# Editing a nanobody against a Tylenchomorpha oxaloacetate tautomerase

The target is oxaloacetate tautomerase from Tylenchomorpha: MSQLKNFRSLGKKIVCIGRNYREHAAELNNPVPSKPLLFSKTTNSYLAEGEGKIQTPFGCKNLHFEVELGVIISKRAKQISQDNAFDYIGGYTIALDMTARDWQDELKKQGHPWFISKSYDSSCPVGEFVSKEKIKQQGMTSDMIFSIPVMLEYITKFVTLEVGDLVLTGTPAGVGPCKSGDKLDIGITDVTSAQFEVE

The starting nanobody, numbered sequentially along its chain: QVQLQESGGGLVQAGGSLRLSCAASGSISSLNAVGWYRQAPGKLRELVAAIKSDGSTYYADSVKGRFTISRDNAKNTVYLQMNSLKAEDTAVYYCNALQWEGLRLNFYWGQGTQVTVSS

The predicted pose of the binder on its target:
Amino acid sequence: MSQLKNFRSLGKKIVCIGRNYREHAAELNNPVPSKPLLFSKTTNSYLAEGEGKIQTPFGCKNLHFEVELGVIISKRAKQISQDNAFDYIGGYTIALDMTARDWQDELKKQGHPWFISKSYDSSCPVGEFVSKEKIKQQGMTSDMIFSIPVMLEYITKFVTLEVGDLVLTGTPAGVGPCKSGDKLDIGITDVTSAQFEVE
Amino acid sequence: QVQLQESGGGLVQAGGSLRLSCAASGSISSLNAVGWYRQAPGKLRELVAAIKSDGSTYYADSVKGRFTISRDNAKNTVYLQMNSLKAEDTAVYYCNALQWEGLRLNFYWGQGTQVTVSS
């Protein structure tokens, strides 16, 4: 578990769940999905507290933040069951899924991958690793459409999750626009916090 | 801030029933989800049941068909009706609430109520 404090360098991928909250899906005029919508952020997108500012990518006019609970994988997970999902969780973090929204909207219209809107440098500001033992719970009370066990079972049908990989579980309603100079204070109250500034 | 207070635990024979209550100090309509966990000695707390703000519910496989979670917004209270109790249901039961407040995720915990099922 202590090696998972270095999950940003240890992990190979960030797997993301879109439209996992009813209010967020409605806010963006998206249908509520019948199964998890998967996409990725590349690990170049990580930004830790104190390692710089959140960048607005060249030409982006509409930068949004999306706060998400992150799940950090503790052992190799391939085709796992929901019943065993907790065994593969090492802990949690809180993160921002920064999105170049005007670019994403155009990519969606064209049916193109969301790579540049989701994976540009600094687009995944992330807090510290919090071990599941520190939270002292199996399972997570949530208002998600798809629970964490459901998501991990689904993801691992297609993609093996490795030690240190991050799964972002979707954002609640109220994604926010941001601009240069904005400060974003994210966290899990009484557990962890991180502050970021937009450049 | 929200405070949670459990009540309704106690000693019950196998096959019996109990109803746990979780009273919140603020409006439960502001909470995104409320759940019940249980913890047997030497184990992690496990999620038993949850009710979301939209009224949808979750149950662990071990309690499906026996336990029912419900909420009463007027009383700011969430209930766990536990029927057909088994010895393995013996644990401290904790109320937990999740609330997104801007960019912060809040978890609130009650102090716990003991449920003991005798055979």

All structures and binding outcomes here are computed predictions, not measurements.

## Step 1: Tryptophan 100 to phenylalanine

With phenylalanine at position 100 in the binder's CDR3, predicted binding is weaker. Trp100 lies against target Val67, Glu68, Leu69, Ile94 and Pro172. The smaller ring keeps only Val67 and Ile94, and the pose shifts, costing CDR1 its contacts with target Ser142 and Asp143.

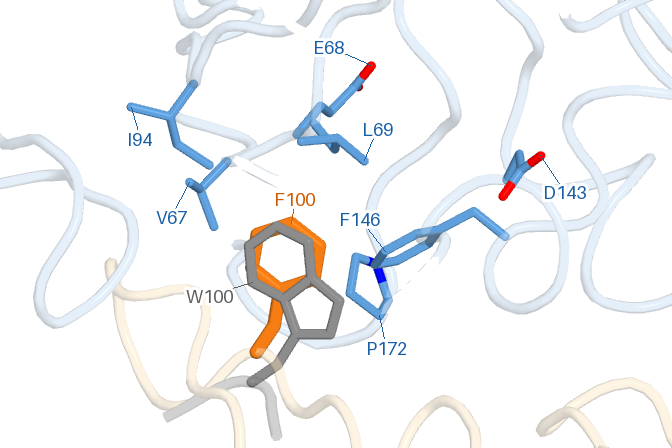
Tryptophan 100 to phenylalanine near target Val67, Ile94 and Pro172, with the old side chain gray, the new orange and target residues blue. Dashes in these pictures mark polar contacts in a single prediction; the discussion ignores those that don't recur across predictions.

## Step 2: Leucine 105 to phenylalanine

Phenylalanine at CDR3 position 105 is expected to hurt. The backbone still pairs with target Gly187 and Thr189, but the ring trades Ile188 for Ile145 while keeping Leu69. The binder shifts and loses the same CDR1 contacts, suggesting the ring fits awkwardly.

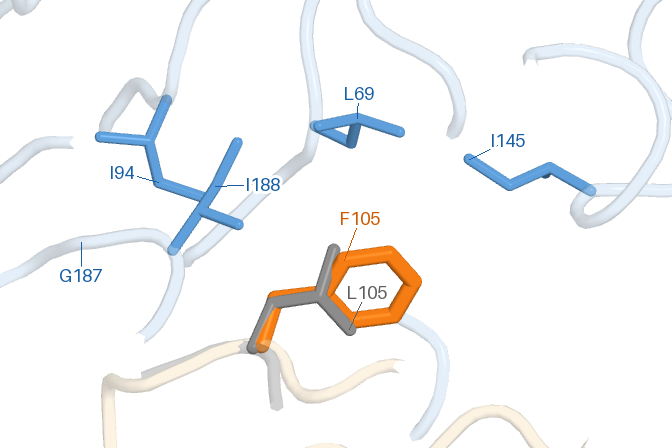
Leucine 105 to phenylalanine, with target Leu69, Ile145 and Ile188.

## Step 3: Arginine 104 to isoleucine

Isoleucine at CDR3 position 104 underperforms in silico. Arg104 forms a salt bridge with target Asp185 and a hydrogen bond with Thr189. Isoleucine can make neither, and rests against target Ile186, Gly187 and Thr189 in a different pose.

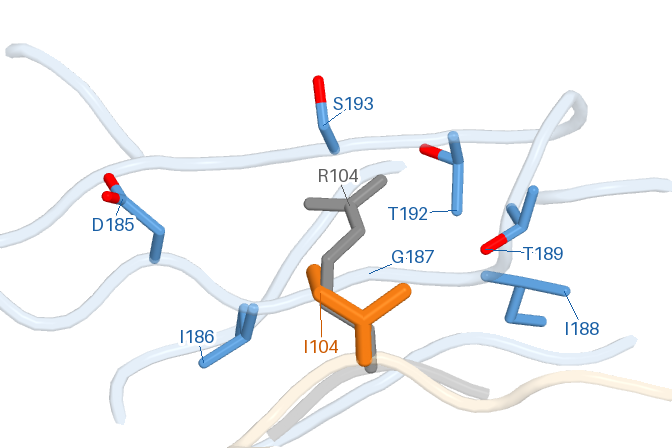
Arginine 104 to isoleucine, with target Asp185, Gly187 and Thr189.

## Step 4: Alanine 33 to histidine

The predicted effect of histidine at CDR1 position 33 is negative. It keeps alanine's contact with target Ser142 and adds a hydrogen bond to Thr141. However, binder Asn96 and Leu98 lose their hold on that threonine, so histidine may simply displace existing partners.

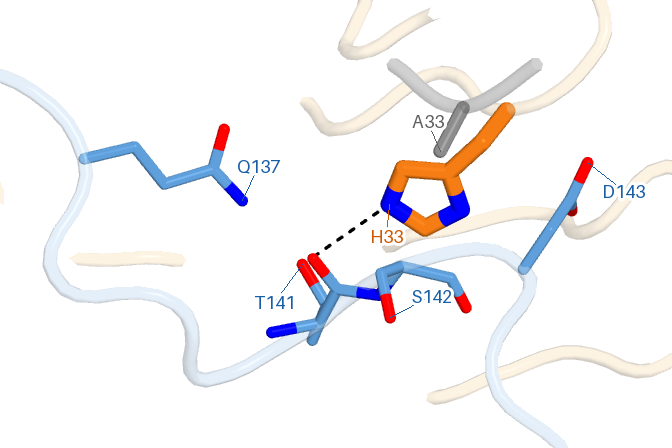
Alanine 33 to histidine, with target Thr141, Ser142 and Asp143.

## Step 5: Leucine 105 to aspartate

With aspartate at 105, predicted binding is far weaker. No reliable pose emerges. Leucine sits against target Leu69 and Ile188, hydrophobic neighbours that would probably offer a carboxylate nothing in return for shedding its water.

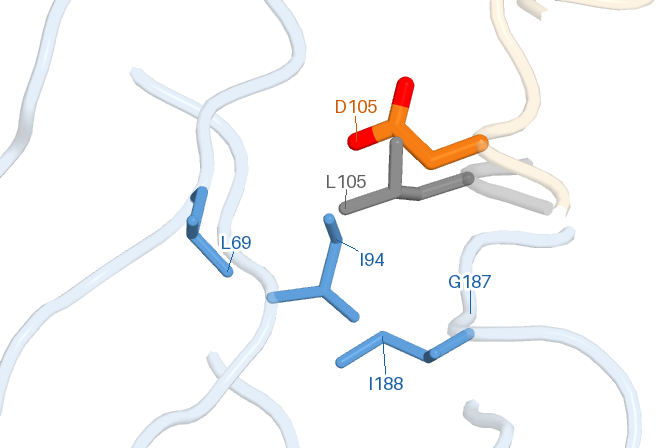
Leucine 105 to aspartate, overlaid on the earlier pose beside target Leu69 and Ile188.

## Step 6: Arginine 104 to alanine

Alanine at 104 is expected to hurt badly. The binder's placement becomes uncertain, leaving no contacts to read. A methyl group presumably replaces neither arginine's polar interactions nor its packing against target Gly187.

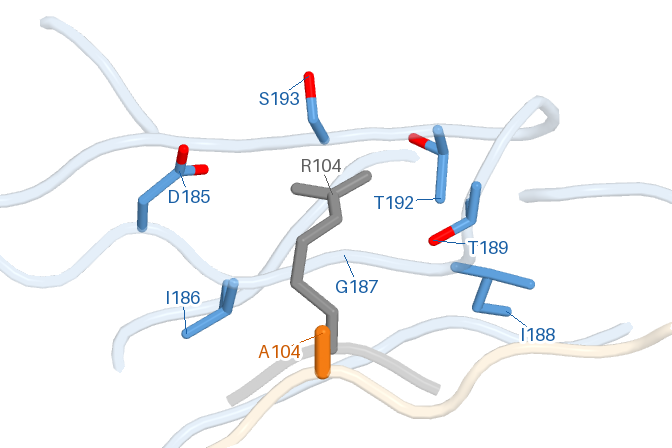
Arginine 104 to alanine, overlaid on the earlier pose beside target Asp185 and Thr189.

## Step 7: Leucine 103 to valine

The modelled interface deteriorates with valine at CDR3 position 103. Valine keeps leucine's contacts with target Phe65, Val67 and Ile186, and the backbone bond to Gly187, but misses Leu184 and Asp185. The pose shifts and CDR1 contacts go; perhaps branching so near the backbone disturbs the loop.

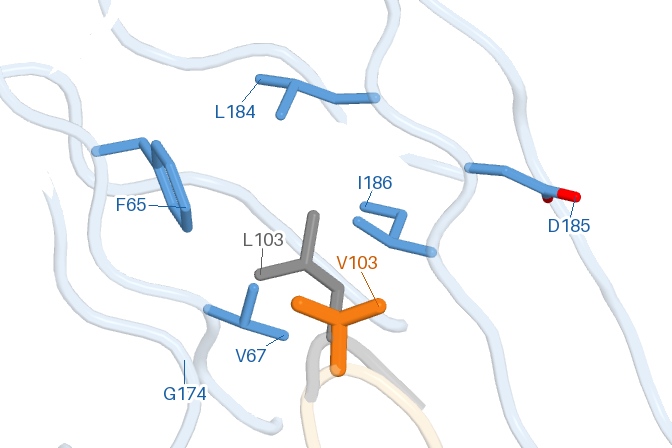
Leucine 103 to valine, with target Phe65, Val67, Leu184 and Ile186.

## Step 8: Tryptophan 100 to tyrosine

Tyrosine at 100 gives weaker predicted binding. In a shifted pose, the ring leaves target Val67, Glu68, Leu69 and Ile94 for Thr171 and Ala173, retaining Pro172. Its hydroxyl may suit the largely hydrophobic site poorly.

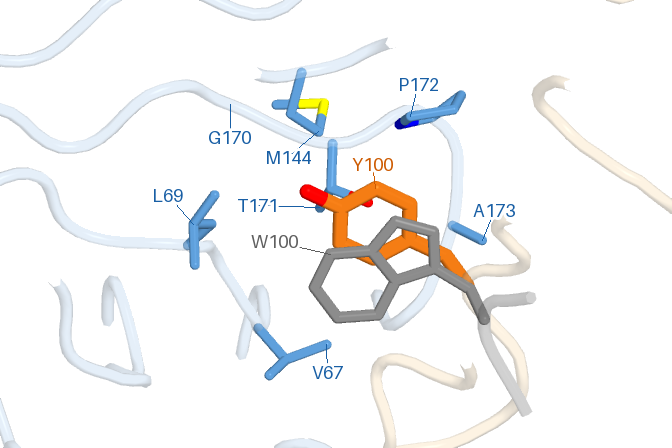
Tryptophan 100 to tyrosine, with target Val67, Thr171, Pro172 and Ala173.

## Step 9: Tryptophan 100 to isoleucine

Isoleucine at 100 underperforms severely in silico. No pose is trustworthy. Hydrophobicity alone seems insufficient: spanning target Val67, Ile94 and Pro172 probably takes the broad, flat indole.

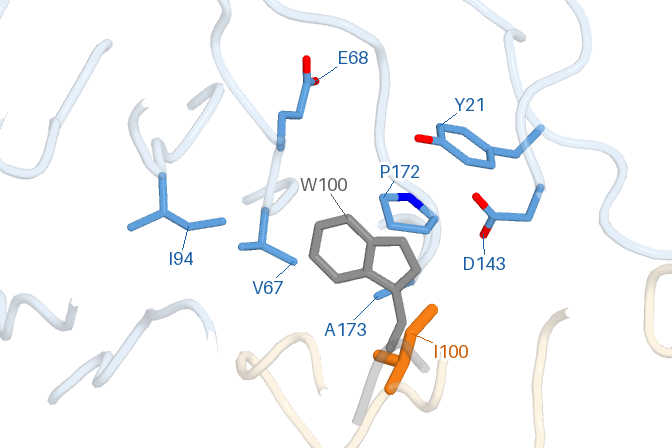
Tryptophan 100 to isoleucine, with target Val67, Ile94 and Pro172.

## Step 10: Asparagine 106 to leucine

The predicted effect of leucine at CDR3 position 106 is strongly negative. Asn106 hydrogen-bonds to target Thr189, which leucine's side chain cannot do. Without a dependable pose, though, that loss cannot be separated from the effect of added hydrophobic bulk.

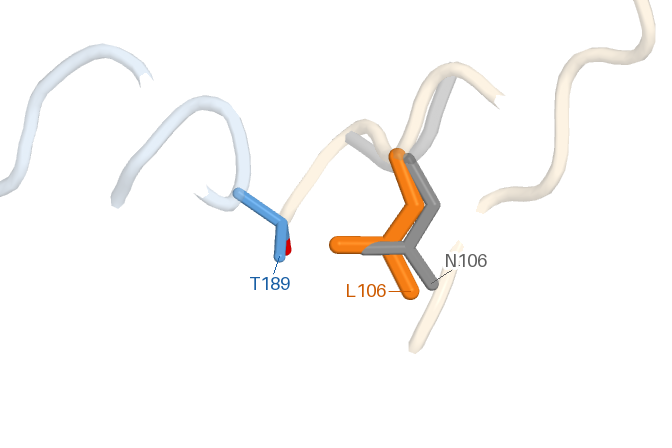
Asparagine 106 to leucine, overlaid on the earlier pose beside target Thr189.

## Step 11: Leucine 98 to glycine

With glycine at CDR3 position 98, predicted binding is stronger. Leucine presses against target Thr141 and Ser142, which glycine only grazes. Binder Ala33 and Ser53 gain contacts with target Asp143, and Lys52 bonds to the target backbone at Ile145, although binder Asn32 loses its bond to Asp143 and the framework releases target Gln137. Removing bulk may let CDR1 and CDR2 settle better against this target loop. Gly98 is carried forward in the running best.

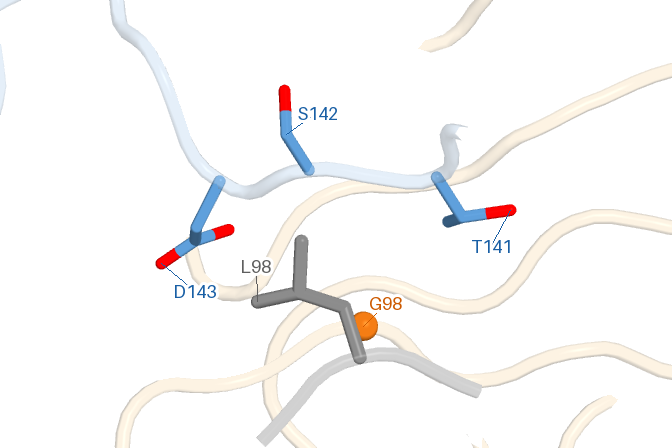
Leucine 98 to glycine, with target Thr141, Ser142 and Asp143.

## Step 12: Arginine 104 to threonine

Threonine at 104 underperforms the new running best in silico. It touches target Thr189 but gives up the Asp185 salt bridge and Gly187 packing. Like isoleucine and alanine, it lacks arginine's reach and charge, either of which could matter.

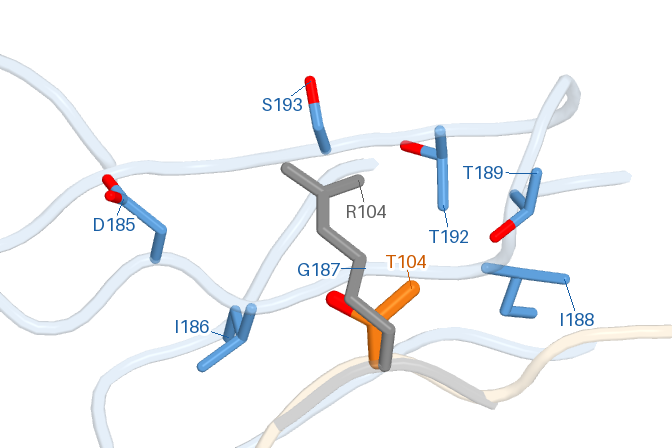
Arginine 104 to threonine, with target Asp185, Gly187 and Thr189.

## Step 13: Glycine 98 to tyrosine

Tyrosine at 98 is expected to hurt. The ring finds target Met144, but the pose shifts, binder Ala33 leaves target Ser142 and Asp143, and binder Lys52 loses its bond to target Ile145. Bulk here again appears to compete with neighbouring contacts.

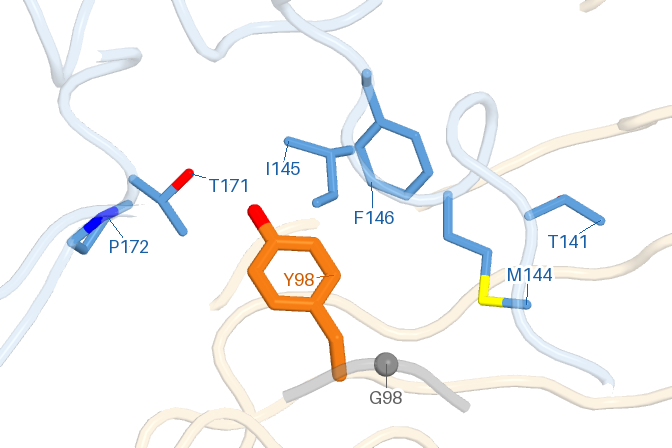
Glycine 98 to tyrosine, with target Thr141, Met144 and Ile145.

## Step 14: Asparagine 106 to tyrosine

The modelled interface deteriorates sharply with tyrosine at 106. Packing replaces the hydrogen bond to target Thr189, and the binder shifts, with framework Tyr37 and Trp109 losing bonds to target Thr141 and Gln138, respectively. As with leucine, bulk may be the problem.

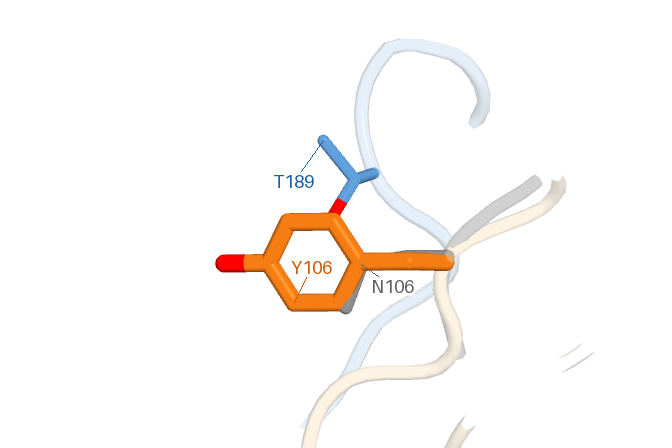
Asparagine 106 to tyrosine, with target Thr189.

## Step 15: Tryptophan 100 to asparagine

Asparagine at 100 makes predicted binding much weaker. In the running best, Trp100 also packs against and hydrogen-bonds to target Tyr21. Asparagine keeps only Pro172 and adds a bond to the target backbone at Ala173, apparently poor compensation for the indole. The pose shifts, breaking binder Lys52's bonds to the target backbone.

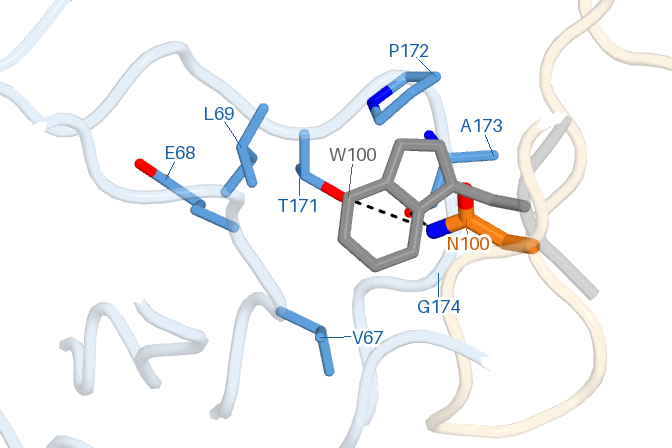
Tryptophan 100 to asparagine, with target Val67, Pro172 and Ala173.

## Step 16: Leucine 103 to glycine

With glycine at 103, predicted binding is about the same. Packing against target Phe65, Val67 and Leu184 through Ile186 disappears, while the backbone bond to Gly187 survives. Lost packing is therefore an unlikely explanation for the valine result; backbone geometry may matter more. The running best keeps Leu103.

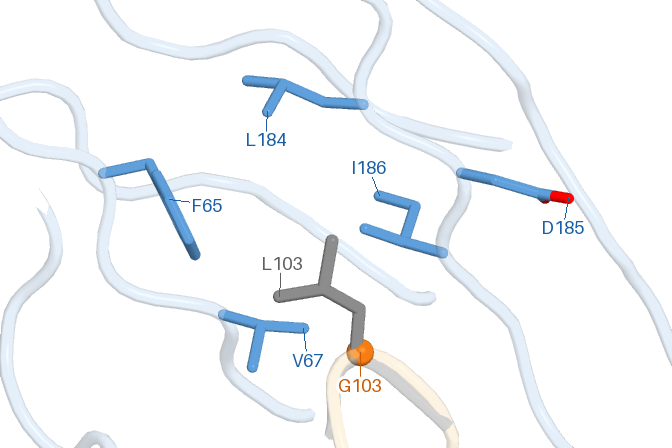
Leucine 103 to glycine, with target Phe65, Val67 and Ile186.

## Step 17: Asparagine 106 to glycine

Glycine at 106 outperforms the running best in silico. It hardly reaches target Thr189, so asparagine's hydrogen bond looks dispensable. Binder Ala33 gains a backbone bond to target Asp143, and binder Asn96 meets target Gly139, while contacts with target Ile145 and Ile188 are lost. These exchanges do not clearly explain the gain, though a small, flexible residue may ease CDR3 into place. Gly106 joins Gly98 in the running best.

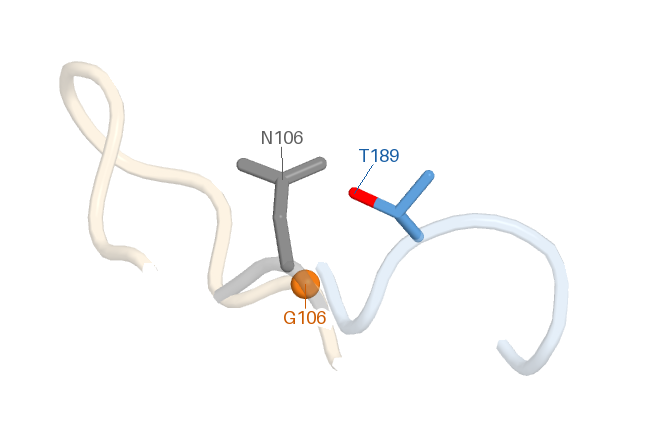
Asparagine 106 to glycine, with target Thr189.

## Step 18: Glycine 98 to leucine

Restoring leucine at 98 has a strongly negative predicted effect. It packs against target Met140, Thr141 and Ser142, but binder Lys52, Asp54 and Asn96 lose packing against target Asp143, Arg22 and Gly139, respectively. Alongside Gly106 too, an empty space here seems more useful than local packing.

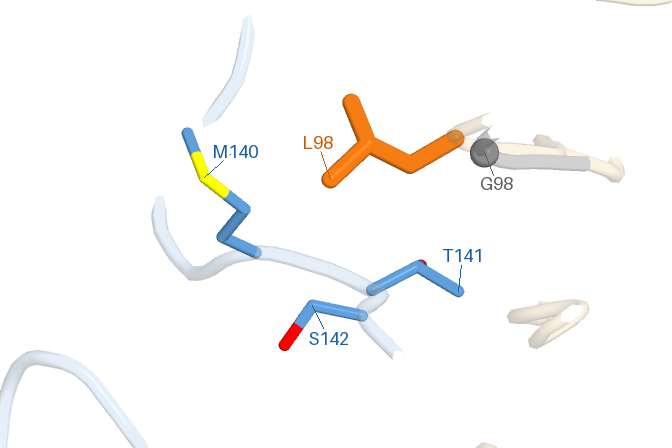
Glycine 98 to leucine, with target Met140, Thr141 and Ser142.

## What this target wants from a binder

The overall best design carries leucine 98 to glycine and asparagine 106 to glycine. Its predicted binding is far stronger than the starting nanobody's, and its interface is modelled with confidence.

Final sequence: QVQLQESGGGLVQAGGSLRLSCAASGSISSLNAVGWYRQAPGKLRELVAAIKSDGSTYYADSVKGRFTISRDNAKNTVYLQMNSLKAEDTAVYYCNAGQWEGLRLGFYWGQGTQVTVSS

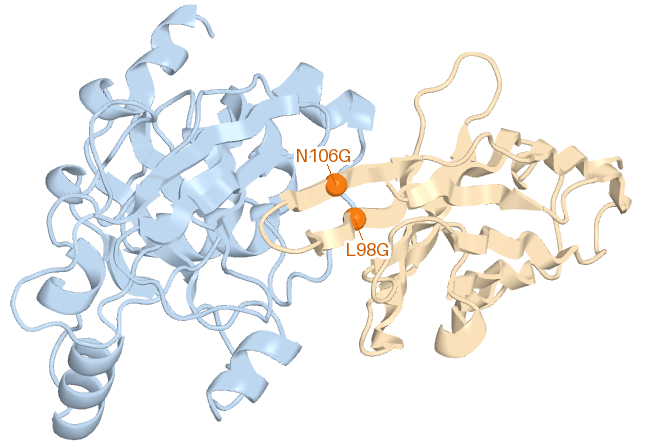
The final complex, with the target pale blue, the binder pale orange and the changed residues as orange spheres.

The predictions favor a CDR3 anchored by Trp100, whose indole covers target Tyr21, Val67, Glu68, Ile94 and Pro172; every smaller replacement tried fares worse. They also favor backbone pairing of binder residues 103 and 105 with the target at Gly187 and Thr189. Leucine suits 105, against target Leu69, better than phenylalanine or aspartate. Position 103 tolerates leucine or glycine better than valine. Arginine is preferred at 104, although the final model shows it packing against target Gly187 without the salt bridge.

The target loop from Gly139 to Met144 is held by binder Ala33, Tyr37, Lys52, Ser53, Asn96, Phe107 and Trp109, while binder Asp54 forms a salt bridge with target Arg22. Of these, only Ala33 is tested, and it is preferred to histidine.

Finally, the predictions favor glycine at binder positions 98 and 106. Avoid bulky side chains there, even ones that make contacts of their own, because they appear to cost more elsewhere in the interface.